Nanobody variants against a DUF1579 domain-containing protein

The target is the DUF1579 domain-containing protein of Ktedonosporobacter rubrisoli, possibly a single domain of it: MEKSENKFKRRKIVMALKGSWRNQYGSQLEITDESNGRIAGWFRSKVDGRIKGHEIAIVGVHQENLISFVLNGSPYTKFVVSWTGMLREGRIETLFTLVASERLTAEAEGAPARNQQLGPWEATTVGADVFERIS

The starting binder is a nanobody, numbered sequentially rather than by an antibody scheme: QVQLQESGGGLVQPGGSLRLSCAASGSLSDINKVGWYRQPPGKQREWVATIRQNGGIYYADSVKGRFAISRDNAKNTVYLQMNDLKPEDTAVYYCNAMLSLSESWGQGTQVTVSS

Backbone model:
Amino acid sequence: MEKSENKFKRRKIVMALKGSWRNQYGSQLEITDESNGRIAGWFRSKVDGRIKGHEIAIVGVHQENLISFVLNGSPYTKFVVSWTGMLREGRIETLFTLVASERLTAEAEGAPARNQQLGPWEATTVGADVFERIS
Amino acid sequence: QVQLQESGGGLVQPGGSLRLSCAASGSLSDINKVGWYRQPPGKQREWVATIRQNGGIYYADSVKGRFAISRDNAKNTVYLQMNDLKPEDTAVYYCNAMLSLSESWGQGTQVTVSS
Repeated sequence: MEKSENKFKRRKIVMALKGSWRNQYGSQLEITDESNGRIAGWFRSKVDGRIKGHEIAIVGVHQENLISFVLNGSPYTKFVVSWTGMLREGRIETLFTLVASERLTAEAEGAPARNQQLGPWEATTVGADVFERIS
Repeated sequence: QVQLQESGGGLVQPGGSLRLSCAASGSLSDINKVGWYRQPPGKQREWVATIRQNGGIYYADSVKGRFAISRDNAKNTVYLQMNDLKPEDTAVYYCNAMLSLSESWGQGTQVTVSS
């Protein structure tokens, strides 16, 4: 029992969430704090868009290797994104949901900036993000 | 960065058909969703159809039953088959793609439905 408990207590040191990560698109996730079941850090998109190259704050929660965090696209764009997933075998494997209820950059012909309401299937994008630690 | 290019527009009589193509510069299998939009003369761009990475397909009510969206991952191309075309389908048609958190638009292709 005692020896088994000691091995069990040491097994998770390598699985820390804190640090730098890169997803399959080349975007970077930095987790700067994981204390008290919370997540804080930033995300920087590598792909094209109004947020490309900007560090956008993320906040979230974790329970051991389970993680969920969110991003507010303000002031660069009007969307929110959530990621939920887990750290497995050195990778944070997530599903993300991006929601925009309006399109600020809808290409309305020459009109003043005006939000166009989006239908439910148009408003939501889902996908998988797999983050690998940057050495 | 995804680059999108539409083609296949043109002039067609009412009741006719056209097939639009949207060619993507990157791997289509990595793109989270592709949508077709249209902008009628003097009006705001409106949604037409969407195909998601997982195969989910959705249409605006105005085109349901007449239009069909599909994709060919090997050719990195999404198609919009437009049947039973009506004068009110006249518009510039754009494809739109979401790759990760990034939205990209093509340049557009003109569809004109007229006698």

All structures and binding outcomes are predicted from modelled complexes, not measured.

Trial 1 checks Tyr58→His in silico, and it looks like an upgrade on the starting design. This CDR2 residue rests against Trp121, in a target helix, as either tyrosine or histidine, and binder Gln44 gains a contact with target Gln116. The smaller, more polar ring may sit better beside the tryptophan, although the contacts do not establish why. His58 is carried forward, and this variant becomes the baseline.

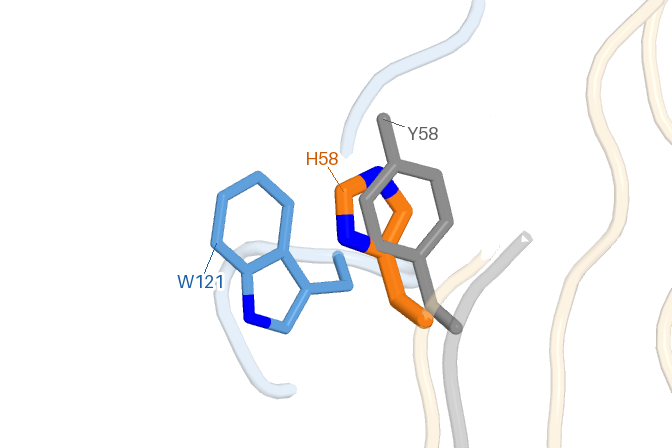
Tyr58→His beside target Trp121, with the old side chain in gray, the new one in orange and the target in blue. Throughout, dashed lines are the polar contacts of just the one model drawn; the description keeps to bonds found in a majority of the models.

In trial 2, if Glu103→Tyr is introduced, binding is predicted to weaken sharply. In the baseline, binder Glu103 in CDR3 forms a salt bridge with target Arg103, whereas the variant cannot be placed reliably on the target. A neutral, bulky tyrosine cannot reproduce the charge pair, which is the likely cause. Glu103 stays.

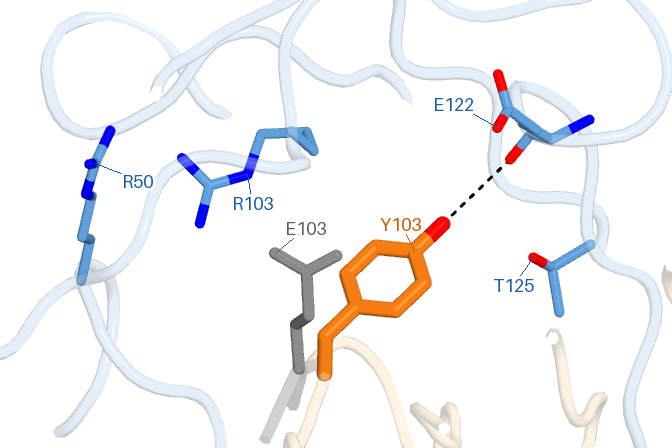
Glu103→Tyr with target Arg50, Arg103, Glu122 and Thr125.

Once Leu99→Tyr + Ser102→Arg is introduced in trial 3, the nanobody is predicted to bind neither more tightly nor more weakly. Within CDR3, Tyr99 lies against target Tyr25 as leucine does. Arg102 preserves serine's hydrogen bond to the target Val47 backbone and its contact with Asp48, while adding packing against Val47. The similar contacts plausibly explain the similar outcome, and neither change is kept.

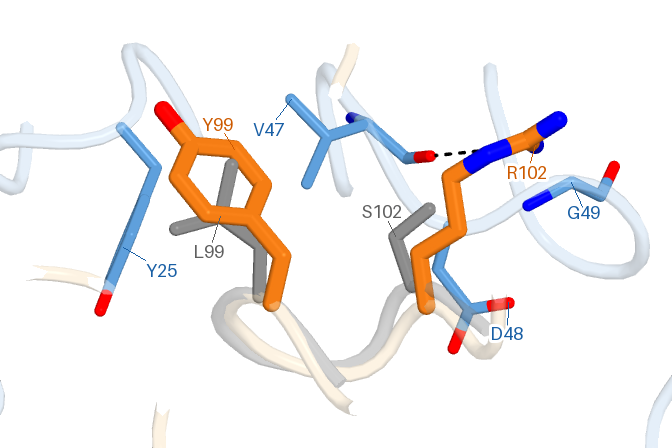
Leu99→Tyr + Ser102→Arg with target Tyr25, Val47, Asp48 and Gly49.

Introducing Leu101→Phe in trial 4 leaves predicted affinity essentially unchanged. At this CDR3 position, both side chains reach into a largely hydrophobic target pocket, touching Phe43, Asp48, Phe79, Val81, Trp83, Phe96 and Leu98. The pocket appears to accept an aromatic ring without rewarding it, and the baseline retains leucine.

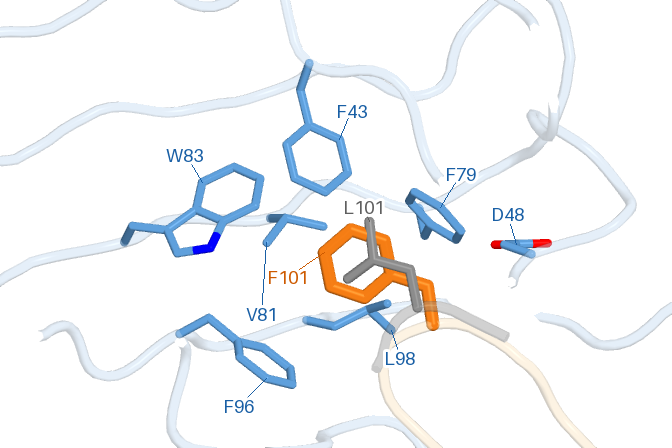
Leu101→Phe among target Phe43, Phe79, Val81, Trp83, Phe96 and Leu98.

In trial 5, the computed affinity of the Leu101→Pro + Ser102→Leu variant falls far below the baseline. No dependable model of its complex emerges. Proline may distort CDR3 and underfill the pocket occupied by Leu101, while leucine at 102 removes a hydroxyl beside target Val47 and Asp48. Either could be responsible, and both are discarded.

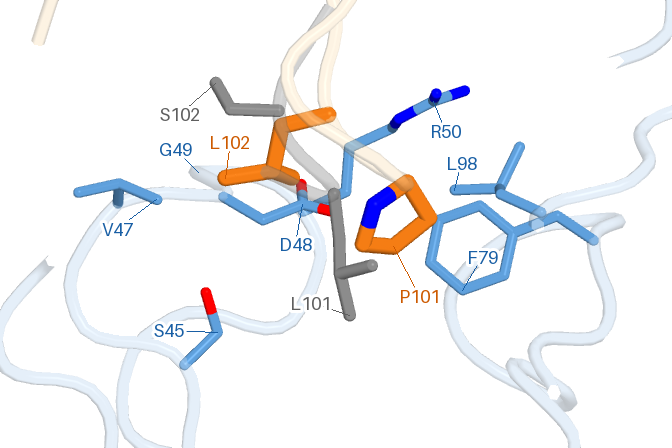
Leu101→Pro + Ser102→Leu laid onto the earlier design's pose, with target Val47, Asp48, Phe79 and Leu98.

Checked in silico in trial 6, Asp30→Ser looks like a wash. Asp30 in CDR1 hydrogen bonds to target Tyr25 through its own backbone, while serine only grazes that residue. Neither the bond nor the acidic side chain seems essential here. The baseline is unchanged.

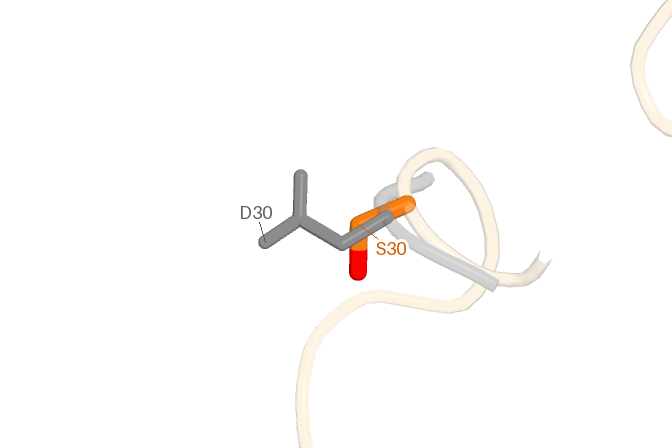
Asp30→Ser, with no target residue near enough to be drawn.

If Thr50→Val + Glu103→Ile is introduced, as in trial 7, binding is expected to weaken greatly. In the baseline, Thr50 in CDR2 only brushes target Trp121, while Glu103 pairs with target Arg103; the variant's binding geometry is uncertain. Loss of the salt bridge would agree with trial 2, although a cost from Val50 cannot be excluded. Neither change is adopted.

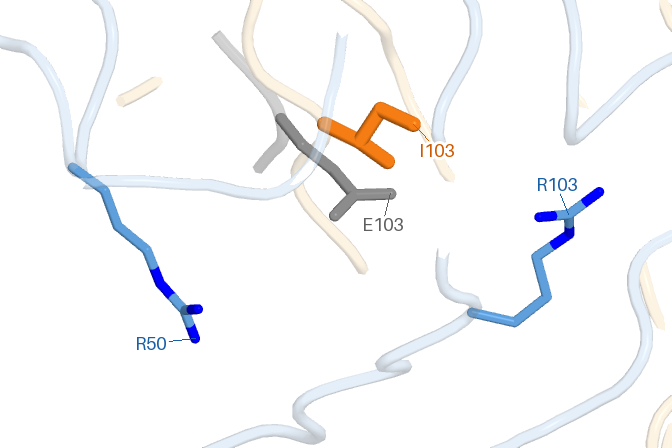
Glu103→Ile with target Arg50 and Arg103.

With Ser102→Thr in place in trial 8, the modelled binder is about as tight as the baseline. Threonine keeps the hydrogen bond to the target Val47 backbone and the packing against Asp48, and adds a bond to the Asp48 backbone. Elsewhere, binder Glu103 gains packing against target Arg103, while binder Gln44 leaves target Gln116. Either small hydroxyl side chain seems to suit this target loop, and serine stays.

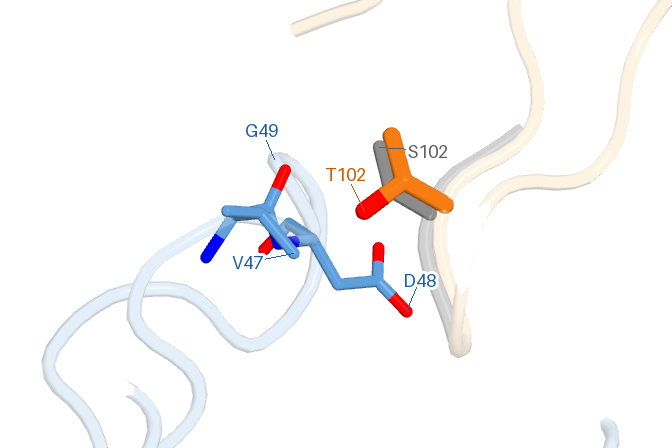
Ser102→Thr with target Val47, Asp48 and Gly49.

Introducing Asp30→Met + Leu99→Arg in trial 9 increases predicted affinity. Met30 retains the backbone hydrogen bond to target Tyr25 and now also lies against Gln24 and Tyr25, while Arg99 takes over leucine's contact with Tyr25. Methionine offers a flexible nonpolar surface, and arginine can interact favorably with an aromatic ring, but this trial does not separate their contributions. Both enter the baseline.

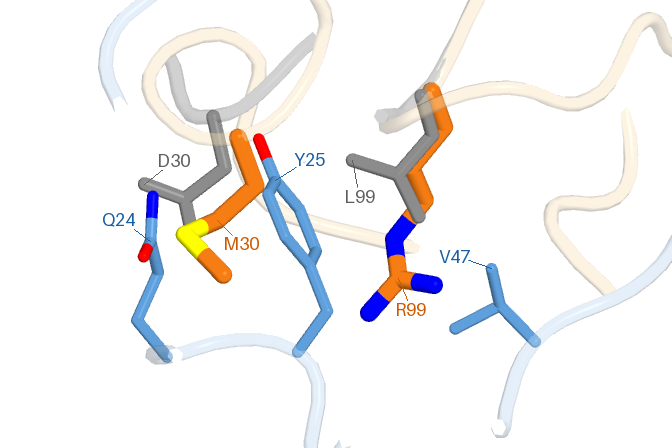
Asp30→Met + Leu99→Arg with target Gln24, Tyr25 and Val47.

In trial 10, the computed affinity of the Arg52→Tyr variant improves greatly over the baseline. Arg52 in CDR2 hydrogen bonds to the target backbone at Trp121 and Thr124. Tyrosine keeps the Thr124 bond and settles against Trp121 and Val126, while binder Thr50 now bonds to the Trp121 backbone. Binder Asn32 also gains a hydrogen bond to target Tyr25, although Leu101 loses touch with target Trp83 and Phe96. The benefit probably comes from covering nonpolar surface while keeping the target backbone hydrogen bonded. Tyr52 joins the baseline.

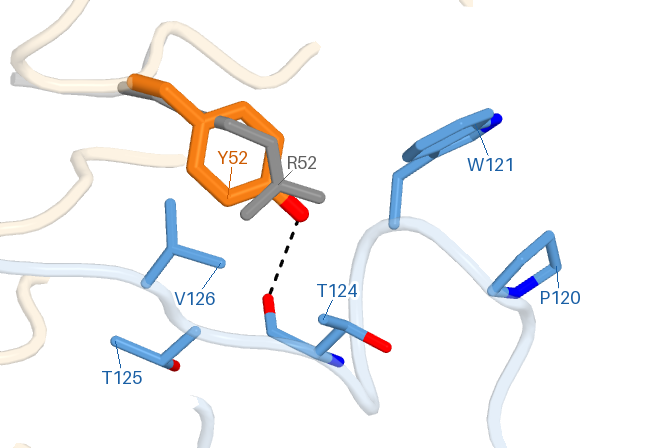
Arg52→Tyr with target Pro120, Trp121, Thr124, Thr125 and Val126.

Trial 11 checks Asn96→Arg + Leu101→Trp in silico, and it looks like a major downgrade. Binder position 96 in CDR3 remains peripheral, skimming target Arg103 before and Glu122 after. Trp101 touches more of the target pocket than leucine does, including Ile51 and Leu71, but binder Tyr37 loses its hydrogen bonds to target Arg103 and Glu122. The bulky indole may shift the binder, or Arg96 may disturb those polar interactions. Both changes are dropped.

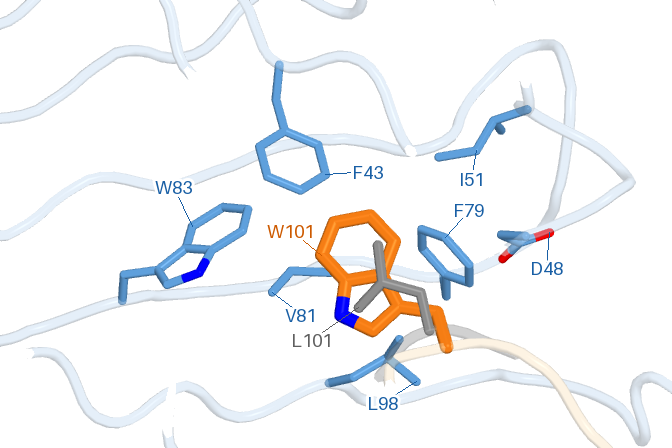
Leu101→Trp among target Phe43, Ile51, Phe79, Val81, Trp83 and Leu98.

In trial 12, if Met30→Tyr + Leu101→Asp is introduced, binding is predicted to become much weaker. The baseline has Met30 against target Gln24 and Tyr25, and Leu101 against target Phe43, Phe79, Val81 and Leu98; the variant yields no trustworthy arrangement for comparison. Burying a carboxylate in that nonpolar pocket is the likeliest problem, though Tyr30 is not tested alone. The baseline stands.

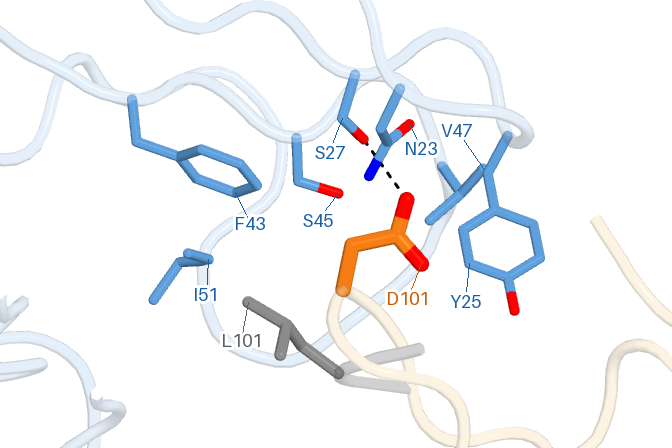
Leu101→Asp with target Tyr25, Phe43, Val47 and Ile51.

Once Tyr52→Thr is introduced in trial 13, the nanobody becomes a far weaker binder in the model. Threonine makes no consistent contact, giving up tyrosine's packing against target Trp121 and Val126 and its bond to the Thr124 backbone. Binder Thr50 also loses its bond to target Trp121. Threonine appears too short to reach this surface, and Tyr52 is retained.

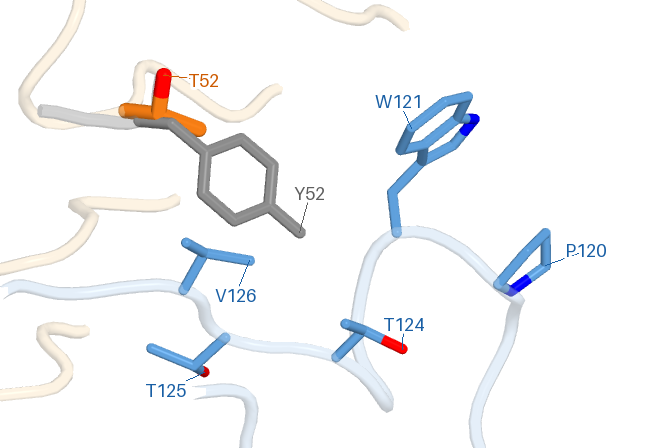
Tyr52→Thr with target Pro120, Trp121, Thr124, Thr125 and Val126.

Introducing Arg99→Met in trial 14 decreases predicted affinity. Both side chains lie against target Tyr25, but nearby contacts shift: binder Ser100 and Ser102 lose their packing with target Val47, while Leu101 picks up target Asp48 and Phe96. Arginine may supply a cation–π interaction with Tyr25 that uncharged residues cannot, which would also fit trial 9. Arg99 stays.

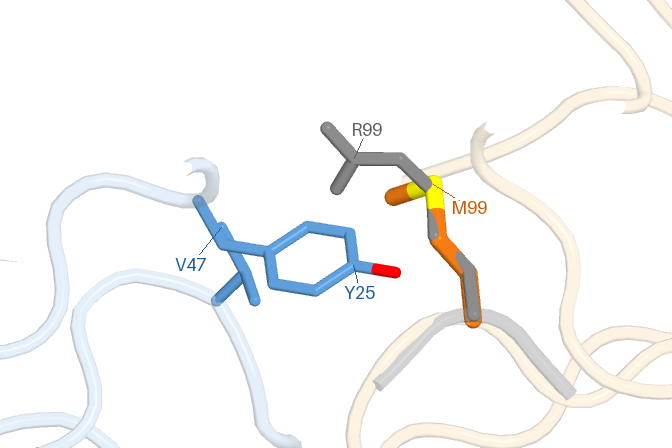
Arg99→Met with target Tyr25 and Val47.

In trial 15, the computed affinity of the Met98→Phe variant declines steeply relative to the baseline. Binder Met98 in CDR3 sits against target Leu104 and Thr125, whereas phenylalanine keeps Thr125 and exchanges Leu104 for target Leu98. This modest rearrangement does not explain so large a loss, though a rigid ring may fit poorly where a flexible chain can adapt. Methionine is kept.

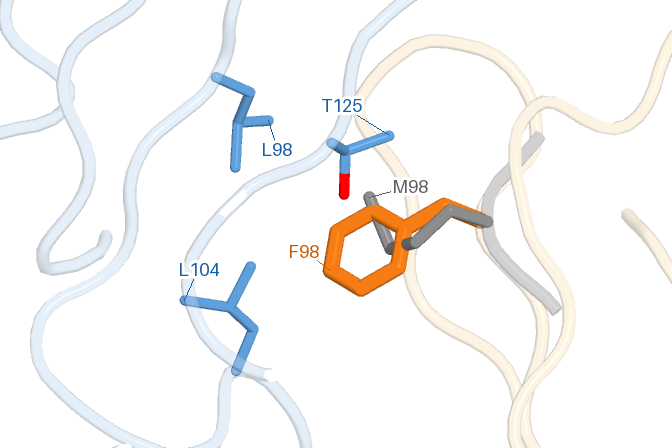
Met98→Phe with target Leu98, Leu104 and Thr125.

Checked in silico in trial 16, Met30→Asp + His58→Tyr looks like a downgrade. Both changes restore starting residues. Asp30 keeps the backbone bond to target Tyr25 but gives up the packing against Gln24 and Tyr25, and binder Asn32 loses its bond to the same tyrosine. Tyr58 touches target Trp121 as histidine does. Because trial 1 already favors His58, the loss cannot be assigned specifically to position 30. Neither reversal is adopted.

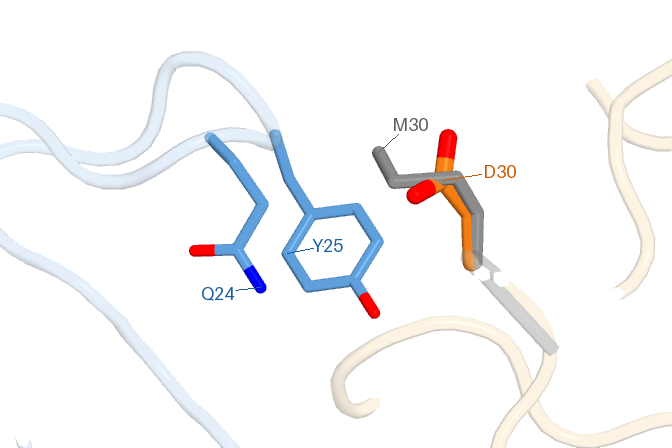
Met30→Asp with target Gln24 and Tyr25.

If Ser102→Lys is introduced, as in trial 17, binding is expected to weaken. Lysine still touches target Val47 but loses serine's packing with Asp48 and its hydrogen bond to the Asp48 backbone, and binder Ser100 also leaves Val47. Threonine and arginine, the latter in a paired change, both bond to this loop's backbone and are tolerated on an earlier baseline. The missing bond is therefore a likelier cause than length or positive charge alone. Ser102 stays.

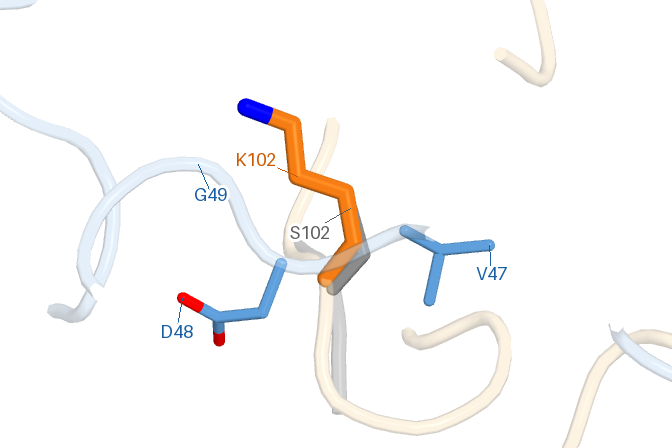
Ser102→Lys with target Val47, Asp48 and Gly49.

The best design overall is that of trial 10, carrying Asp30→Met + Arg52→Tyr + Tyr58→His + Leu99→Arg. Its interface is modelled with confidence, and it is predicted to bind far better than the starting nanobody.

Its sequence is: QVQLQESGGGLVQPGGSLRLSCAASGSLSMINKVGWYRQPPGKQREWVATIYQNGGIHYADSVKGRFAISRDNAKNTVYLQMNDLKPEDTAVYYCNAMRSLSESWGQGTQVTVSS

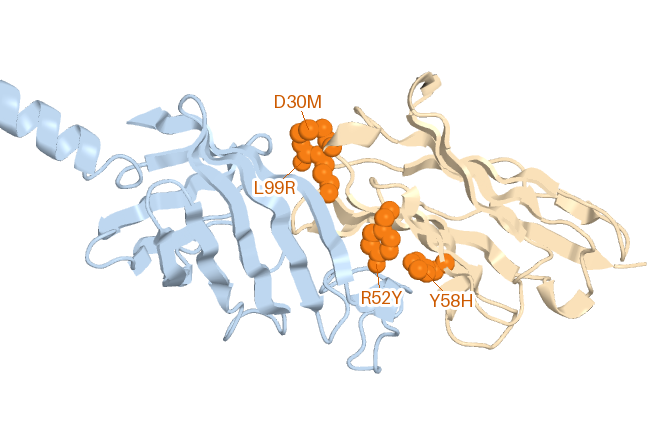
The whole final complex, with the target in pale blue, the binder in pale orange and the side chains that differ from the start as orange spheres.

Against this target, the predictions favor a CDR3 that combines hydrophobic fit with a charge pair. Binder position 101 suits leucine or phenylalanine in the pocket lined by target Phe43, Phe79, Val81 and Leu98, and position 103 suits glutamate opposite target Arg103. Around them, the models favor a flexible methionine at 98, arginine at 99 against target Tyr25, and a residue such as serine or threonine at 102 that bonds to the target backbone at Val47 or Asp48. In CDR2, they favor tyrosine at 52, which both covers target Trp121 and Val126 and bonds to Thr124, along with histidine at 58. Methionine at 30 fits beside target Gln24 and Tyr25, although its separate value is unresolved.

The predictions argue against removing the binder's acidic residue at 103, shortening 52 to threonine, or placing phenylalanine at 98, methionine at 99 or lysine at 102. Proline, aspartate and tryptophan at 101 also look best avoided, although each appears only alongside another change. Overall, the models favor side chains that cover the target's nonpolar surface while leaving the neighboring hydrogen bonds and salt bridge intact.